Researcher: The target is a nonstructural protein from Microviridae sp.

Target sequence: MTTRLVLCLYDKKAESYHDPFCVPALGVAFRNLADEVNRRGDGNVLFSHAGDFDLVQLGTFDPESGYLEADQPRIICSLGDLRVRDDPLPASVVSSESGKG

Starting minibinder: SAAARARFLAYLERLVDAMARIYDALIEDGGESEEEAEDQFERILRNHRRRVDNALRQYQQIDDGLSREEARRLLREVYEALLEKLRARQ

Folding the sequences together gives this model.
Amino acid sequence: MTTRLVLCLYDKKAESYHDPFCVPALGVAFRNLADEVNRRGDGNVLFSHAGDFDLVQLGTFDPESGYLEADQPRIICSLGDLRVRDDPLPASVVSSESGKG
Amino acid sequence: SAAARARFLAYLERLVDAMARIYDALIEDGGESEEEAEDQFERILRNHRRRVDNALRQYQQIDDGLSREEARRLLREVYEALLEKLRARQ
């Protein structure tokens, strides 16, 4: 019997948090999110825009006591880190080569 | 191109750091068994290696001065950092 983690996704483009959810361990969240990030489907923003979202831990929840402990939001990872497909290089790496010419 | 190379190395270092954090999270707070956590990490690690290789290939197309030997050295440094992180956890 274990305390639950309270997690959410932060949408960096909308600058807002999605509704929080609980998991018994981070591995559950990573497995479920990796599946969504890599599942092609209509309207699946996590597939098409994974790099726009961070996985954030907000605190813990004890289901036996009902006690909810909030912590400072802590970024766990970008959902872009869970993609299996290749990414282009960031513009910051490629853009300044032509700055002199 | 020294500035561009520095930005590219910083990007690679960020990828390694992200992977190390995912490893730590999976081992410390992961699934119900260590075997399940390692299986998930190995899938992510294989994809990470492919992403790093692709990033290096892309960078070689924009940096005419980066030799094959230099590119292999950069790649080795990235993977040695990751392997060291993994060994520290076992």

Modeller: Every structure and outcome here is computed, and none is a laboratory measurement.

Researcher: Is Leu26Tyr + Arg51Lys + Gln58Phe in the binder bad news for binding?

Modeller: Yes, predicted binding is worse, and the binder's placement becomes uncertain. Originally, its Leu26 packs against target Phe30, Arg51 pairs with target Asp87, and Gln58 hydrogen-bonds to the target backbone at Asp87 and Leu89. Phenylalanine's side chain cannot make those bonds, though any of the changes could be responsible. We keep the starting design.

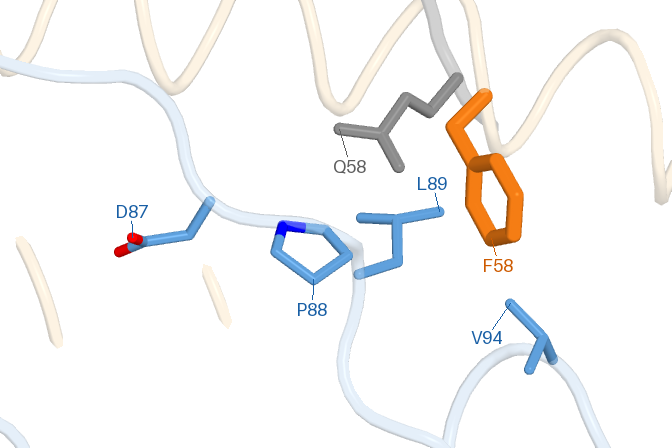
Gln58Phe overlaid near target Asp87, Pro88 and Leu89, with the old side chain gray, the new orange and target residues blue. In every panel, a dashed line is a polar contact in that particular model; some don't hold up in repeat predictions, and the text doesn't count them.

Researcher: Is Ala4Gln + Asp29Ser + Gly31Arg likely to reinforce the interaction?

Modeller: Yes, the predicted gain is large, and this becomes the working design. Gln4 hydrogen-bonds to the backbone of target Val93 and Val94, where alanine only grazed Val93. Binder Arg31, replacing a glycine without steady contacts, bonds to target Thr3 and packs against Leu5 and Ala25. These longer side chains probably outweigh the backbone bond that position 29 loses to target Leu26.

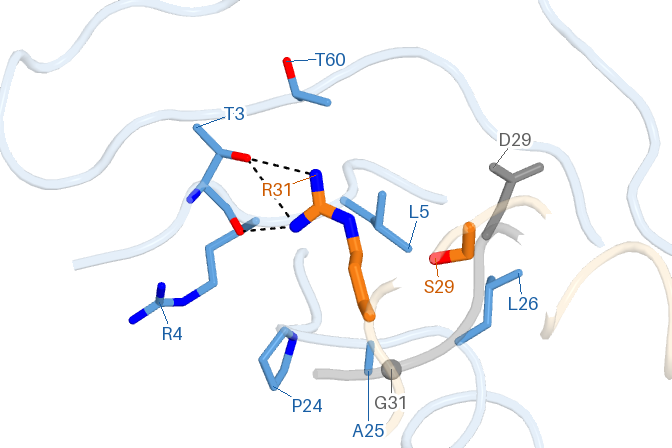
Gly31Arg and Asp29Ser overlaid near target Thr3, Leu5, Ala25 and Leu26.

Researcher: Would Glu32Tyr + Asn47Val + Gln58Tyr hurt the interaction?

Modeller: Yes, badly, in the prediction, with no reliable placement. All three original residues hydrogen-bond to the target backbone: Glu32 at Gly27, Asn47 at Asp81, and Gln58 at Asp87 and Leu89. Bulky or nonpolar replacements may suit those sites poorly.

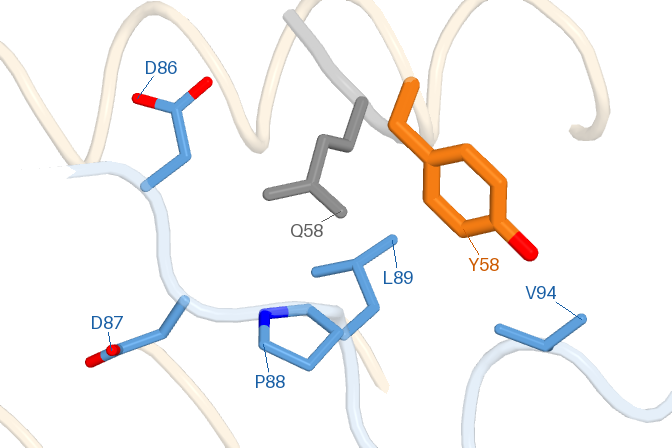
Gln58Tyr overlaid near target Asp87, Pro88 and Leu89.

Researcher: Assess whether Asn54Asp damages binding.

Modeller: It does; predicted binding suffers. Asn54 hydrogen-bonds to and packs against target Asp86, whereas aspartate only brushes Asp87. Negative charge beside this acidic loop may be unfavorable in this design.

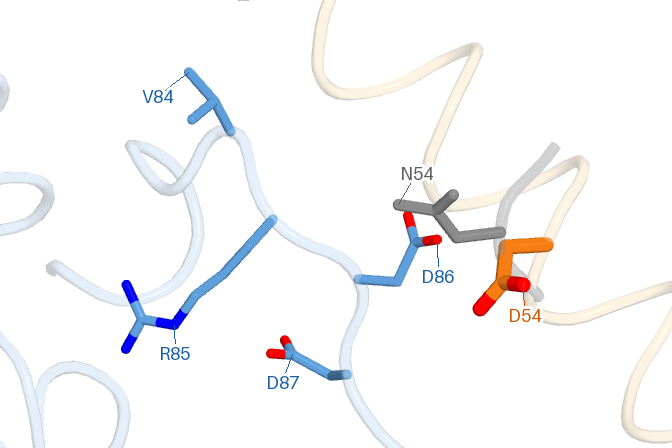
Asn54Asp beside target Asp86 and Asp87.

Researcher: Is Ile22Met + Glu32Asp + Tyr79Arg bad news?

Modeller: No, the prediction improves, so we carry all three forward. Met22 packs against target Phe30 and Cys77, as isoleucine did. Asp32 keeps the backbone bond to target Gly27 and adds packing against Ala25. Binder position 79 makes no lasting contact either way. These modest differences don't clearly explain the gain.

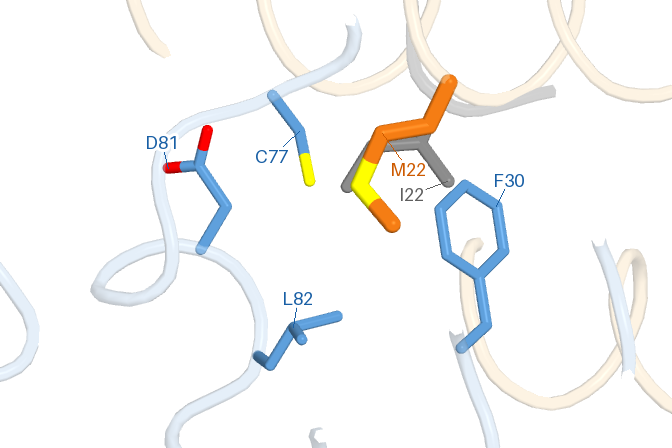
Ile22Met beside target Phe30 and Cys77.

Researcher: Should Gln40Thr + Arg50Lys + Asn54Asp strengthen the interaction?

Modeller: No, it is predicted to weaken. Position 40 shifts its packing from target Gly27 to Phe30. Lys50 loses arginine's packing and backbone bond at target Val84, while Asp54 loses a backbone bond to target Asp87 and sits near the like-charged Asp86. Either could contribute, and the working design stands.

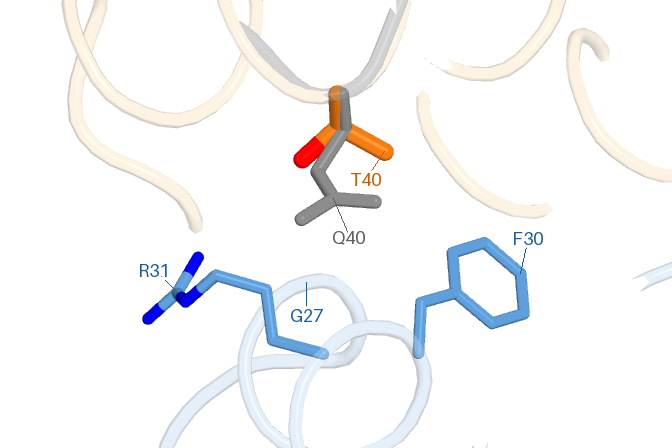
Gln40Thr near target Gly27, Phe30 and Arg31.

Researcher: Is Leu26Ile + Arg51Ser + Gln58Leu likely to hurt?

Modeller: Yes, the modelled loss is large, and the binder has no convincing position. Serine cannot reproduce Arg51's salt bridge, now with target Asp81, nor leucine Gln58's bonds to the target backbone. Isoleucine may also fit differently against target Leu26 and Phe30.

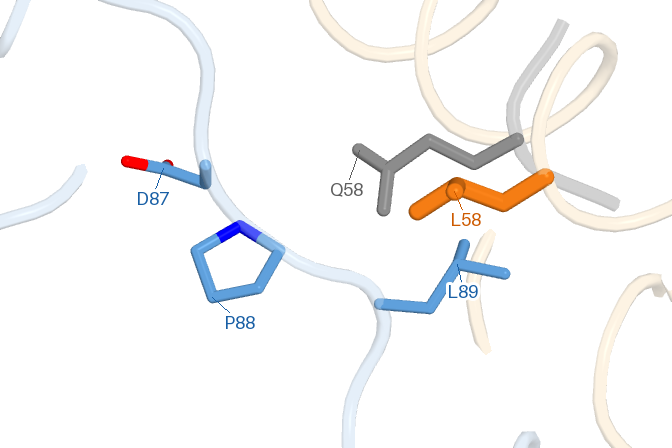
Gln58Leu overlaid near target Asp87, Pro88 and Leu89.

Researcher: Does Tyr59Asp damage binding?

Modeller: It does; predicted binding falls sharply. Tyr59 packs against target Leu89 and Val93, and aspartate holds neither. Binder Gln4 and Arg7 also lose backbone bonds to target Val93 and Ser92, suggesting that the ring helps seat this whole hydrophobic stretch.

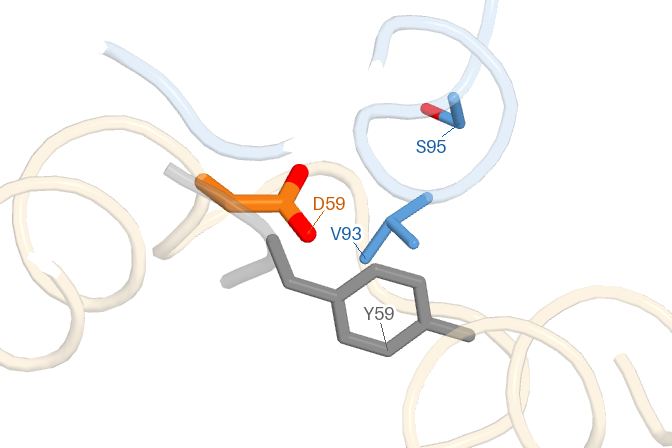
Tyr59Asp overlaid near target Val93 and Ser95.

Researcher: Is Gln40Thr + Ile44Leu + Asn54Asp bad news?

Modeller: No, it is predicted to be good news, and becomes the working design. Thr40 adds target Phe30 to the Gly27 contact, and Leu44 packs against that ring, which isoleucine scarcely reached. Asp54 trades a backbone bond at target Asp87 for one at Asp86 and packs against Arg85. Since Asn54Asp alone was unfavorable earlier, better packing around Phe30 plausibly drives the gain, though no change is isolated here.

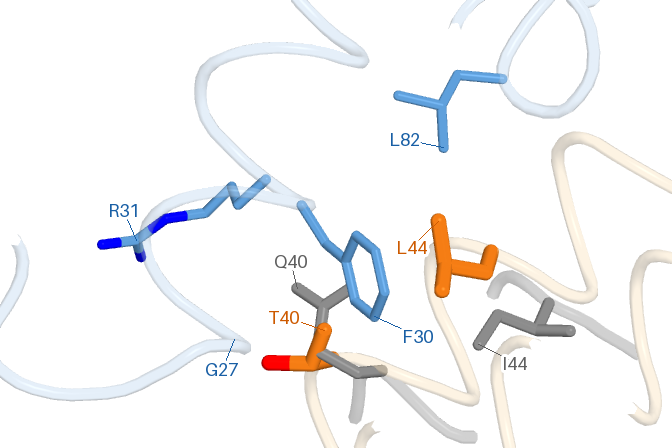
Gln40Thr and Ile44Leu near target Gly27, Phe30 and Arg31.

Researcher: Is Leu15Lys likely to reinforce the interaction?

Modeller: Yes, the prediction is stronger, and we keep it. Leucine had no steady target contact, while lysine forms a salt bridge with target Asp86. Binder Tyr11 gains a hydrogen bond to Asp86 too, although Arg51 loses its bridge to target Asp87. A positive charge here seems to complement the acidic loop.

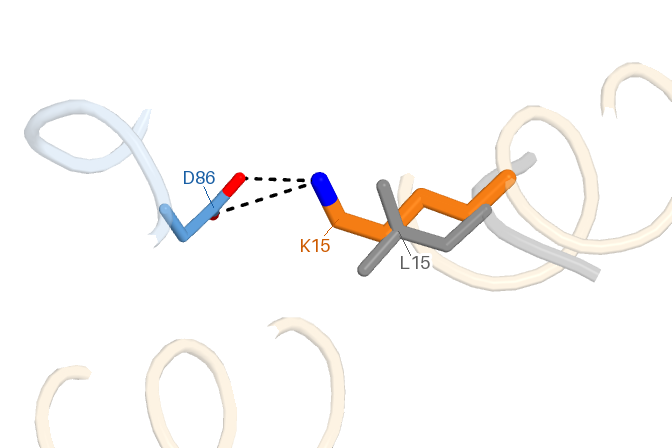
Leu15Lys beside target Asp86.

Researcher: Would Glu36Ala hurt the interaction?

Modeller: Yes, it is expected to. Glu36 forms a salt bridge with target Arg31, which small, uncharged alanine hardly reaches. Binder Arg51 also loses backbone bonds to target Asp81 and Arg83. The charge pair appears useful, so Glu36 stays.

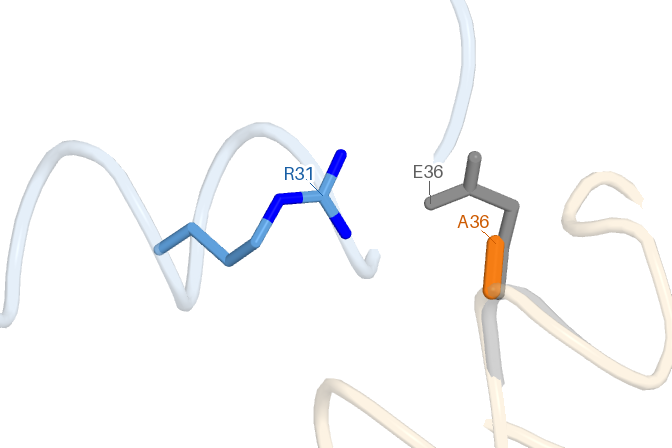
Glu36Ala beside target Arg31.

Researcher: Assess whether Leu26Lys + Asp54Val + Ile62Arg damages binding.

Modeller: It does, severely, by the prediction, leaving no dependable arrangement. Binder Leu26 packs against target Leu26 and Phe30, and Ile62 against target Val93 and Val94, so charges probably suit both sites poorly. Valine also replaces the aspartate that bonds to the backbone of target Asp86.

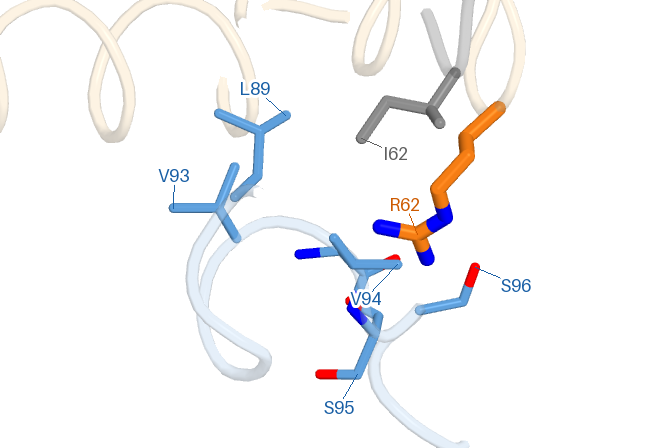
Ile62Arg overlaid near target Leu89, Val93 and Val94.

Researcher: Is Phe8Ile + Tyr11Leu + Ala18Val bad news?

Modeller: Yes, predicted binding is much worse. Ile8 retains target Val93 and Leu11 retains target Pro90, but both lose the rings' contact with Leu89. Tyrosine's hydrogen bond to target Asp86 also goes. Val18 packs more fully than alanine against target Asp81, apparently without compensating.

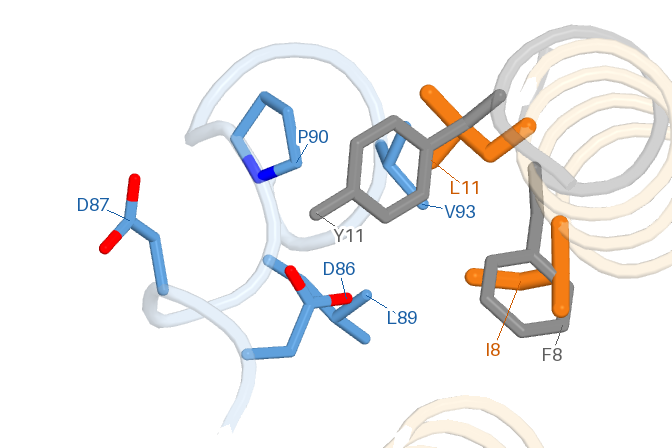
Tyr11Leu and Phe8Ile near target Asp86, Leu89, Pro90 and Val93.

Researcher: Could Ala18Arg + Met22Arg + Ala25Trp reinforce the interaction?

Modeller: No, it is predicted to undermine it greatly, and the binder's location is unresolved. Met22 packs against target Phe30, Cys77 and Asp81. Ala18 skims target Asp81, and binder Ala25 skims target Leu26 and Ile76. The replacements may crowd this surface or bury charge in it.

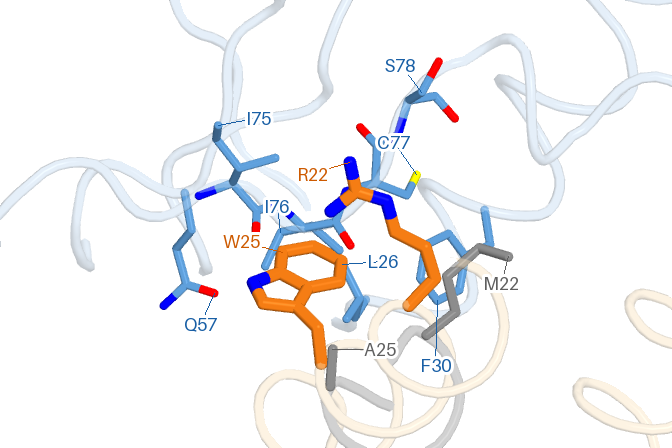
Met22Arg and Ala25Trp overlaid near target Leu26, Phe30, Ile76 and Cys77.

Researcher: Is Leu26Ala likely to hurt?

Modeller: Yes, the computed loss is large. The binder's leucine packs against target Leu26 and Phe30, while alanine makes only glancing contact. Farther away, binder Tyr11 and Lys15 lose their links to target Asp86. This single change suggests that filling the hydrophobic patch steadies the wider interface.

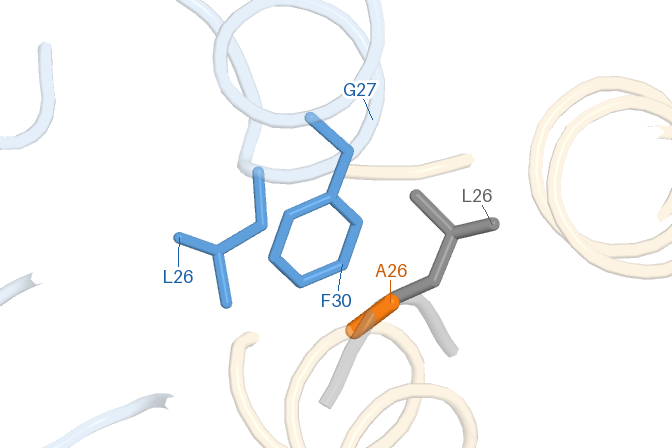
Leu26Ala near target Leu26, Gly27 and Phe30.

Researcher: Does Leu44Ala + Asn47Asp + Arg51Ser damage binding?

Modeller: It does; predicted binding suffers heavily. Ala44 loses target Phe30, and Asp47 loses asparagine's backbone bond to target Leu82. Arg51 bonded to the target backbone at Asp81 and Arg83 and packed against Asp81, Arg85 and Asp86, whereas serine engages only Val84. Lost reach probably matters, but the changes' shares cannot be separated.

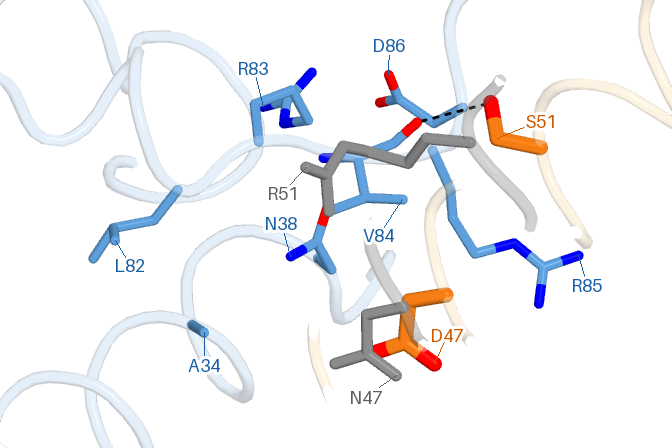
Arg51Ser and Asn47Asp near target Leu82, Arg83, Val84 and Asp86.

Researcher: Which design is best overall?

Modeller: The working design from the Leu15Lys round, with a confidently modelled interface and much better predicted binding than the start. It carries Ala4Gln + Leu15Lys + Ile22Met + Asp29Ser + Gly31Arg + Glu32Asp + Gln40Thr + Ile44Leu + Asn54Asp + Tyr79Arg.

Final sequence: SAAQRARFLAYLERKVDAMARMYDALIESGRDSEEEAEDTFERLLRNHRRRVDDALRQYQQIDDGLSREEARRLLREVREALLEKLRARQ

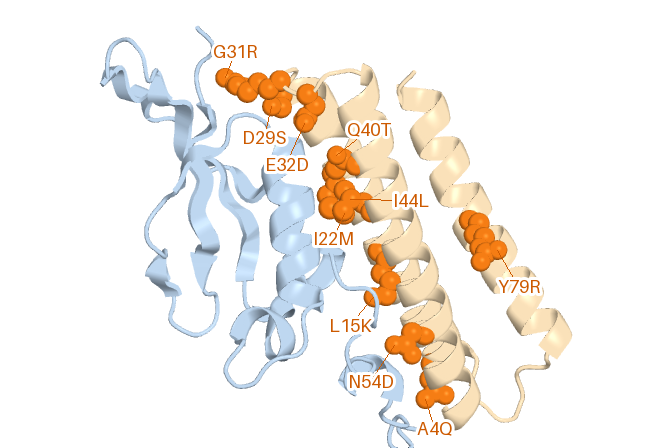
The whole final complex, with the target pale blue, the binder pale orange and changed side chains as orange spheres.

Researcher: What does this target want from a binder?

Modeller: The predictions favor filling two hydrophobic patches. Binder Met22, Leu26 and Leu44 cover the one around target Phe30. Aromatic Phe8, Tyr11 and Tyr59, with Ile62, cover the one formed by target Leu89, Pro90, Val93 and Val94.

Around these, they favor complementary charges, with binder Lys15 facing target Asp86 and binder Glu36 facing target Arg31. They also favor polar residues that bond to the target backbone, including binder Gln4, Arg31, Asn47, Arg51 and Gln58, though that evidence comes from combined changes.

They disfavor shrinking or charging the hydrophobic anchors, most clearly binder Leu26 and Tyr59, and every combination replacing Gln58 or Arg51 fares worse. Added negative charge near the target's acidic loop calls for caution, since Asp54 is unfavorable alone and is retained only alongside better packing on Phe30.